Designing a minibinder for bacterial ribosome-binding factor A

Target sequence: MANTLRVEKITAEILRALSEILRTEVHDLRVAEHFGSITRVDLTRDLRHATVYISVFGDQESQKAFMDGLASARGFIRSELGRRVRLRHIPDLHFKLDLSLEKGAQVISLIENLRSQGQL

Starting binder sequence: SLSRREIRRAVARILLRLFDFFERNYYNLVEGVRSGQISPEKARPIFEWFLDIFRRLEELLASLGVYVKFQQ

Predicted starting complex, target first:
């Protein structure tokens, strides 16, 4: 099990490498024709699993298309990661949609409603 | 229990964090257009959405005495 500092270093390398792979190597049109960026990578302490959070700009259809394209390319992306980052074990990749933009907008609306009701 | 002053301060802090978050994502979109990853036509409604978000955040923060300005 790796210490916290080592996990953070590997996580940063994975994030950088995956961002480059998405930009330059994934040619599935569902990915290439939409804009998505990696917002966070959570790597388990045993280094075997990486959860990759993706923010995709656009409506729900664009988000689904992008994530479907990533799921289809998962094996290729993992293979490319292994070629770019020197790891004893290449982690399994788990892509998750980051809905923080939508949730942030919902929080703004909630606060607007509270203000309009005189509760702030 | 929290006082009204403490609640307003906590809300302002949340809004400032949201401002930073949306600002970072806005500049990521700008770079996506510049690099050719997304066409300007597809990006336009997303830019409009961000600008609406910033206007709303500025208004809320101003009502709490915090003055910030989004710079394009």
């Amino acid at each position: 099990m790796a210490n916290t500092l080592r996990v953070e270093k590997i996580t940063a390398e994975i994030l950088r490498a995956l961002s480059e792979i998405l930009r330059t190597e994934v040619h599935d049109l569902r990915v290439a024709e939409h804009f998505g960026s990696i917002t966070r990578v959570d790597l388990t302490r045993d280094l075997r699993h990486a959860t990759v959070y993706i923010s995709v700009f656009g409506d729900q259809e664009s988000q689904k298309a992008f994530m479907d394209g990533l799921a289809s390319a998962r094996g290729f992306i993992r293979s490319e990661l292994g070629r770019r980052v020197r790891l004893r074990h290449i982690p399994d990749l788990h892509f998750k949609l980051d809905l923080s933009l939508e949730k942030g907008a919902q929080v703004i609306s909630l606060i607007e409603n509270l203000r309009s009701q005189g509760q702030l | 229990s929290l006082s009204r002053r403490e609640i307003r301060r906590a809300v302002a802090r949340i809004l400032l964090r949201l401002f930073d978050f949306f600002e970072r994502n806005y500049y990521n979109l700008v770079e996506g257009v510049r690099s050719g990853q997304i066409s300007p036509e597809k990006a336009r409604p997303i830019f409009e959405w961000f600008l609406d978000i910033f206007r709303r955040l500025e208004e809320l923060l101003a009502s709490l005495g915090v003055y910030v300005k989004f710079q394009q």

All structures and binding effects here are computed, and none comes from an experiment.

1. The starting design is our first baseline. Its L29 rests on the target's F35, while its R56 lies against the target's I108 and E112, hydrogen-bonding to S109 and forming a salt bridge with E112. After L to M at position 29 and R to Y at position 56, does binding go down? Result: Yes, it is predicted to fall. M29 finds no stable contact, and Y56 keeps the packing but loses both polar links. Either change could be responsible, and neither is kept.

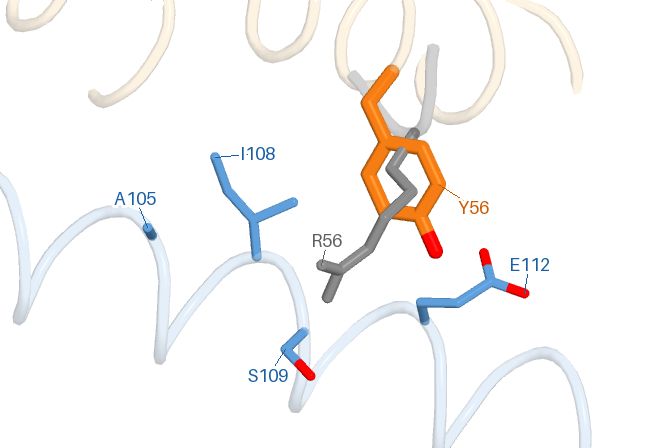
R to Y at position 56 near the target's I108, S109 and E112, with the old side chain gray, the new one orange and target residues blue. Throughout, dashed lines are the polar contacts of just the one model drawn; the text counts only contacts that most of the models share.

2. In the binder's second helix, L57 touches the target's I108, and L60 touches I111 and E112. Do L to S at position 57 and L to Y at position 60 improve, impair or maintain binding? Result: They are predicted to impair it greatly. S57 hardly reaches I108, and Y60 trades E112 for R115. A small polar serine probably covers this hydrophobic surface poorly, though the tyrosine may share the blame.

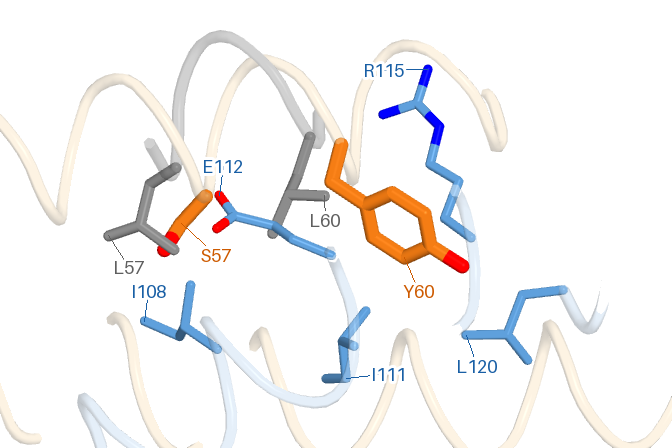
L to S at position 57 and L to Y at position 60, with the target's I108, I111, E112 and R115.

3. In the binder's first helix, F21 lies on the target's S100 and L101, and N25 also meets L101. What would you anticipate from F to V at position 21 and N to H at position 25? Result: A predicted improvement, and this mutant becomes the baseline. V21 only grazes the target, while H25 still lies on L101. A large ring at 21 seems dispensable, but the contacts do not explain the gain or say which change earns it.

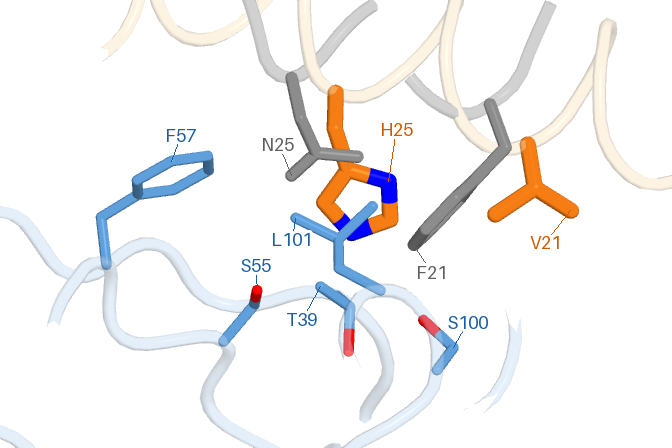
F to V at position 21 and N to H at position 25, with the target's T39, S100 and L101.

4. The binder's H25 touches the target's L101, and its I46, in the second helix, touches F57. How would you characterise binding after H to Q at position 25 and I to H at position 46? Result: About unchanged in the prediction, so the baseline stays. Each new residue keeps its predecessor's partner, and the binder's L29 gains contact with the target's F57 as W49 loses it. Both positions may have some latitude, unless opposing effects cancel.

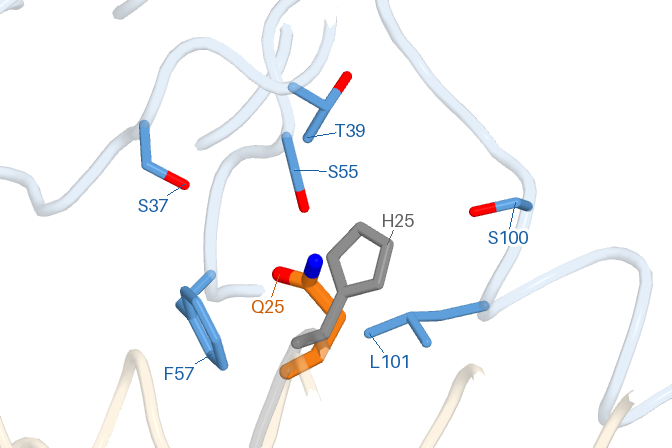
H to Q at position 25, with the target's S37, T39 and L101.

5. I38, in the binder's connecting loop, sits against the target's F35. After I to P at position 38, does binding go down? Result: No, it is predicted to rise, and we carry P38 forward with V21 and H25. Proline only brushes the target's A32 and H34, but the binder's H25 now packs against and hydrogen-bonds to the target's S37, and the binder's N28 meets F35. Proline restricts the backbone, so it may shape the loop in a way that seats the first helix better.

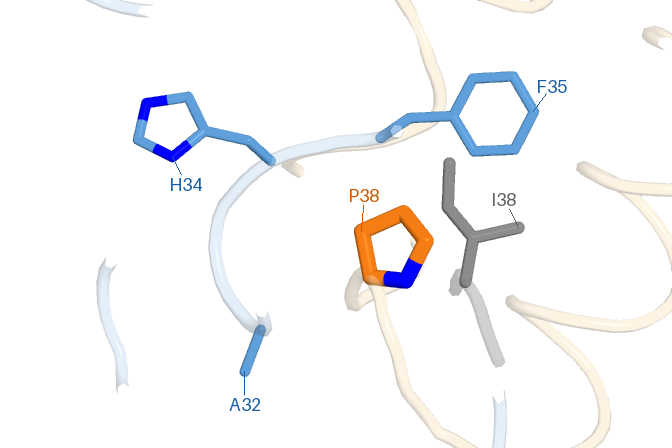
I to P at position 38, with the target's A32, H34 and F35.

6. The binder's L18 contacts the target's V107, and its I46 now touches both F35 and F57. Do L to E at position 18 and I to N at position 46 improve, impair or maintain binding? Result: They likely impair it, by the prediction. E18 shifts to the target's G104, N46 keeps only F57, and the links just gained by the binder's H25 and N28 vanish. Placing a charge against a hydrophobic surface may be costly, but the two changes are not separated.

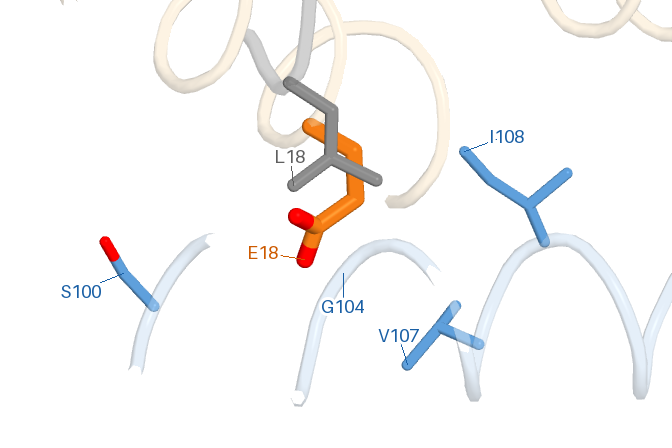
L to E at position 18, with the target's G104, V107 and I108.

7. The binder's loop residue Q37 now hydrogen-bonds to the target's H27 and the backbone of V26, and rests on A32. What would you anticipate from Q to N at position 37? Result: A steep predicted decline. N37 loses those bonds and only skims the target's R23 and A32, while the binder's H25 comes off the target's S37. Asparagine offers the same amide on a chain one carbon shorter, so reach probably matters.

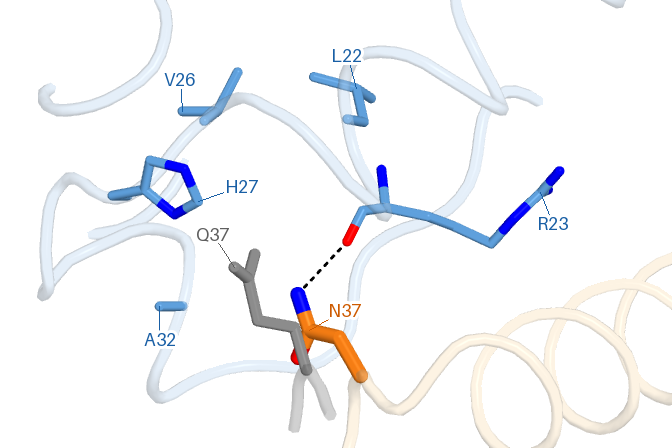
Q to N at position 37, with the target's R23, V26, H27 and A32.

8. The binder's Q37 bonds to the target's V26 and H27, and its L60 lies on I111 and E112. How would you characterise binding after Q to K at position 37 and L to F at position 60? Result: Impaired, in the model. K37 bonds to the target's backbone at R23 and V26 but misses H27. F60 adds the target's R115, while the binder's L15 leaves I111. Length alone may not replace an amide, or the ring may disturb nearby packing.

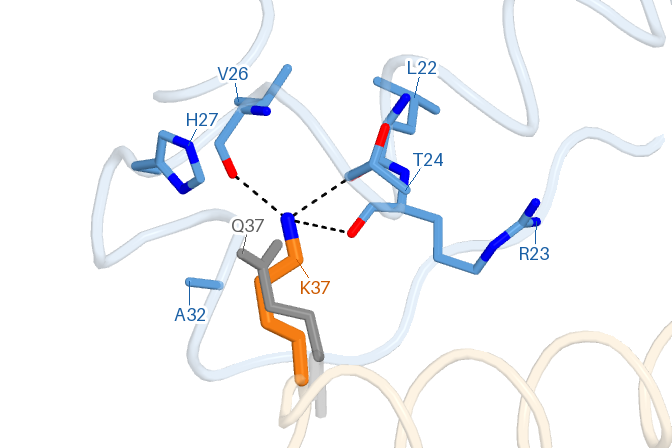
Q to K at position 37, with the target's R23, V26, H27 and A32.

9. The binder's P38 lightly touches the target's A32 and H34, and its I46 covers F35 and F57. After P to S at position 38 and I to P at position 46, does binding go down? Result: Yes, the predicted drop is large. S38 meets the target's F35 and P46 keeps both rings, but the binder's H25 loses S37 and N28 loses F35. The loop may have loosened, and a proline within the second helix may distort it.

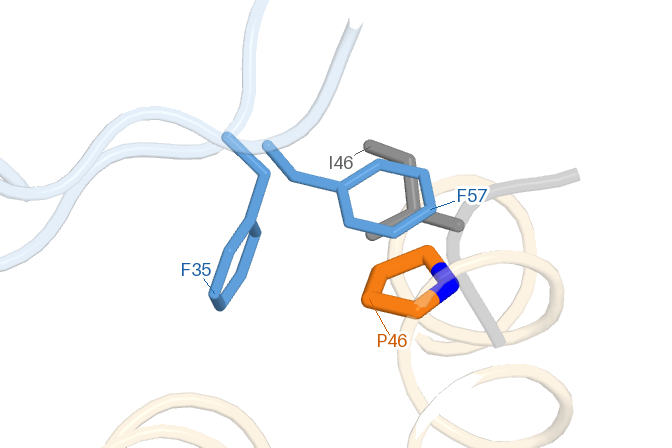
I to P at position 46, with the target's F35 and F57.

10. S35, at the end of the binder's first helix, makes only glancing contact with the target's R23 and T24. Does S to W at position 35 improve, impair or maintain binding? Result: It is expected to impair it. W35 settles onto both residues, yet the binder's H25 loses its hydrogen bond to the target's S37. Extra bulk at this edge may nudge the helix out of place.

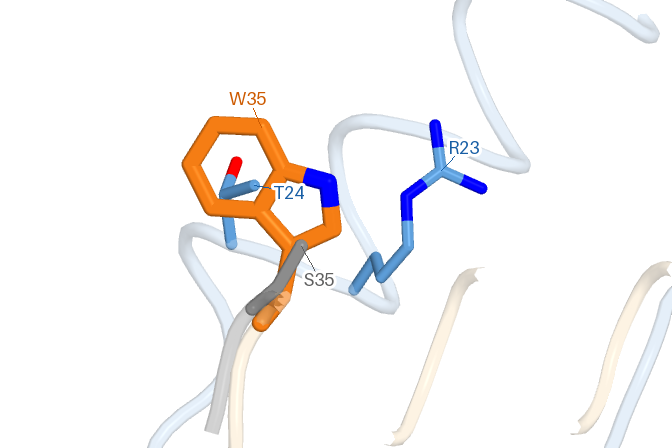
S to W at position 35, with the target's R23 and T24.

11. The binder's R56 has polar links to the target's S109 and E112, and its L60 packs against I111 and E112. What would you anticipate from R to Y at position 56 and L to I at position 60? Result: A large predicted decline. Y56 retains only the target's I108, which the binder's I53 now leaves, and I60 keeps leucine's partners. Both mutants carrying Y56 lose the salt bridge and fare worse, which suggests that it matters, although neither isolates it.

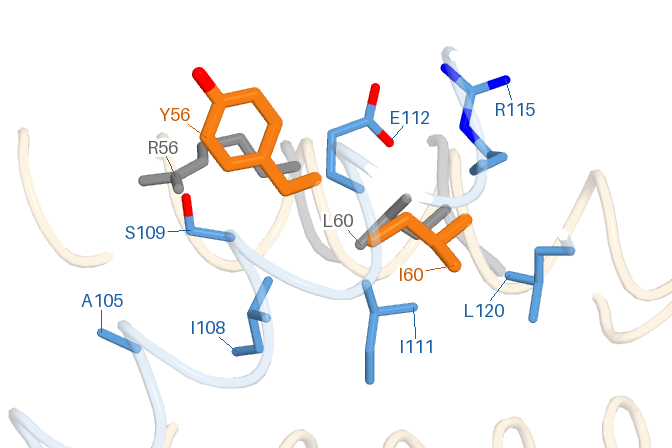
R to Y at position 56 and L to I at position 60, with the target's I108, S109, I111 and E112.

12. The binder's L18 touches the target's V107, and its F22 spans L101, G104 and I108. How would you characterise binding after L to I at position 18 and F to L at position 22? Result: Severely impaired, as modelled. I18 spreads to the target's G104 and I108, L22 keeps only L101, and the binder's N28 and Q37 lose hydrogen bonds. Glycine leaves room on a helix surface that a broad ring may fill best, though I18 could also contribute.

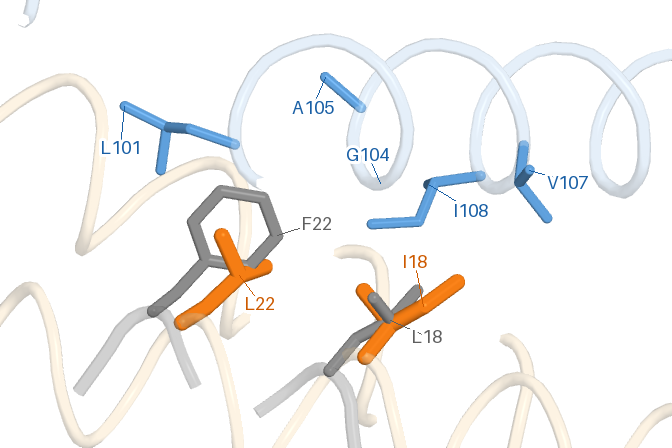
L to I at position 18 and F to L at position 22, with the target's L101, G104, V107 and I108.

13. W49, in the binder's second helix, leans on the target's F57. After W to F at position 49, does binding go down? Result: Yes, the prediction is for weaker binding. F49 still meets the target's F57, so the contacts offer no clear explanation. Tryptophan's larger ring may simply bury more surface.

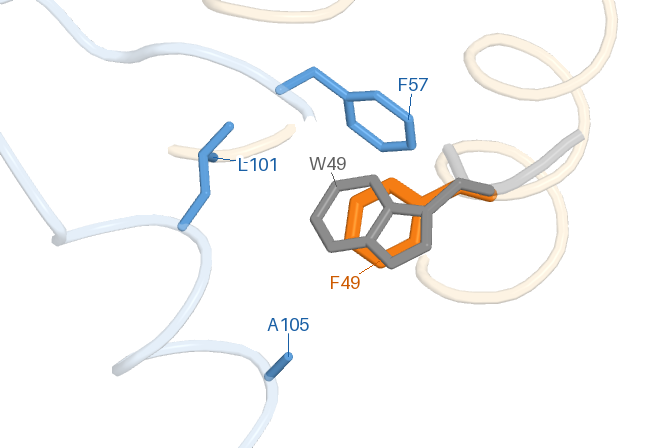
W to F at position 49, with the target's F57, L101 and A105.

14. The binder's F50 makes only faint contact with the target's F35. Does F to L at position 50 improve, impair or maintain binding? Result: It is predicted to impair it badly. L50 has no lasting contact with the target, and the binder's H25 and N28 lose contacts around the target's S37 and F35. The ring probably supports the binder's own core, positioning the residues that do touch the target.

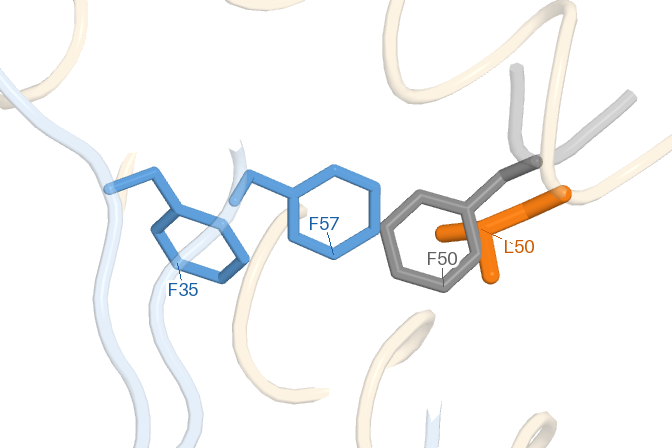
F to L at position 50, with the target's F35 and F57.

15. R4, near the binder's N-terminus, lies against the target's L120 and hydrogen-bonds to its backbone. What would you anticipate from R to V at position 4? Result: A decline in computed binding. V4 makes no steady contact. Valine is short and its side chain cannot hydrogen-bond, so it presumably cannot hold the end of the target chain.

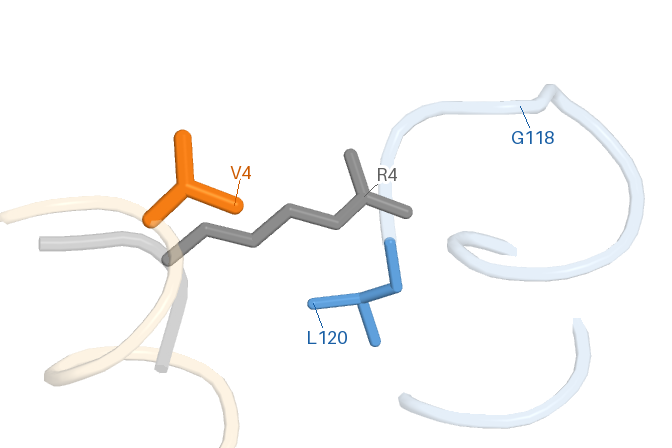
R to V at position 4, with the target's G118 and L120.

16. The binder's N28 touches the target's F35 and hydrogen-bonds to its S37. How would you characterise binding after N to L at position 28? Result: Impaired, according to the prediction. L28 rests on the target's S37 but cannot bond to it, and the binder's H25 and Q37 lose their bonds to S37 and V26, respectively. These polar contacts appear to support one another.

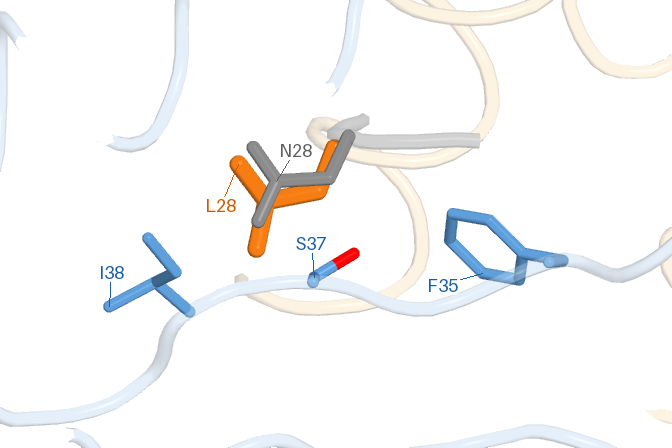
N to L at position 28, with the target's F35, S37 and I38.

17. The binder's K42 just reaches the target's E33, and its F50 grazes F35. After K to E at position 42 and F to M at position 50, does binding go down? Result: Yes, and sharply in the model. E42 meets the target's F35 and M50 brushes L101, while the binder's H25 loses S37 and N28 loses F35. This echoes the earlier removal of the ring at 50, although reversing the charge near the target's E33 may also hurt.

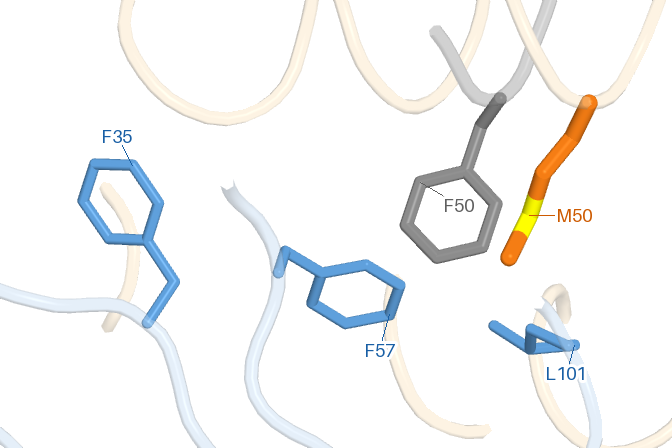
F to M at position 50, with the target's F35, F57 and L101.

18. The binder's L29 sits on the target's F35. Does L to V at position 29 improve, impair or maintain binding? Result: Predicted binding is impaired. V29 moves to the target's F57, and the binder's H25 and N28 lose S37 and F35, respectively. Methionine here also lost F35, so leucine's particular shape may be what fits.

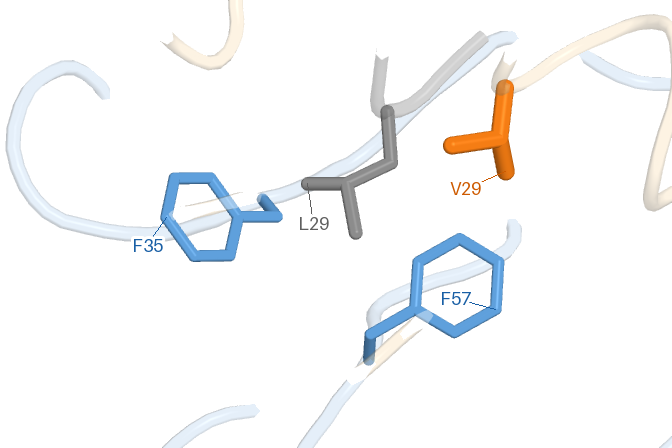
L to V at position 29, with the target's F35 and F57.

The best design is mutant 5, which carries F to V at position 21, N to H at position 25 and I to P at position 38. It is predicted to bind far better than the start, with a confidently modelled interface.

Final binder sequence: SLSRREIRRAVARILLRLFDVFERHYYNLVEGVRSGQPSPEKARPIFEWFLDIFRRLEELLASLGVYVKFQQ

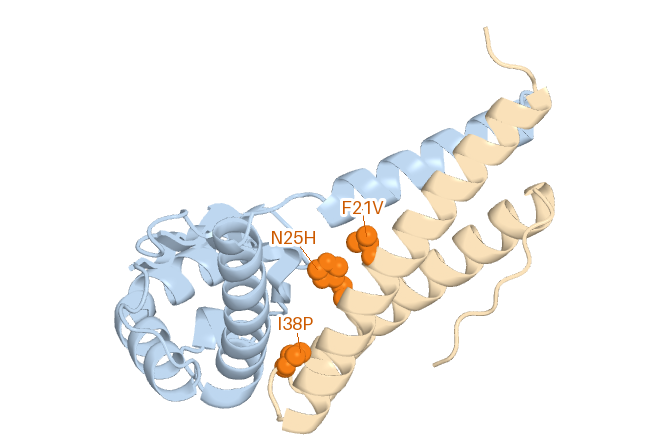
The whole final complex, with the target pale blue, the binder pale orange and the side chains that differ from the start as orange spheres.

So what does this target want? Along its helix from L101 to R115, the predictions favor hydrophobic cover from the binder's V11, L15, L18, F22, I53, L57 and L60, bordered by R56 and E59, which pair with the target's E112 and R115. Much of that evidence comes from paired changes, and some of these positions are never varied. Further along, a long hydrogen-bond donor at binder position 4 suits the target's L120.

Around the target's F35 and F57, the predictions favor the binder's L29, I46 and large W49, backed by the ring of F50. They favor hydrogen-bonding side chains at binder positions 25 and 28 for the target's S37, a glutamine at 37 to reach the target's V26 and H27, and proline at 38 in the loop.

The predictions argue against shortening the binder's R4 or Q37, shrinking its rings at 49 and 50, making 28 hydrophobic or adding bulk at 35. More direct contact is not always favored, since P38 and F50 hardly touch the target and yet appear to help their neighbours do so.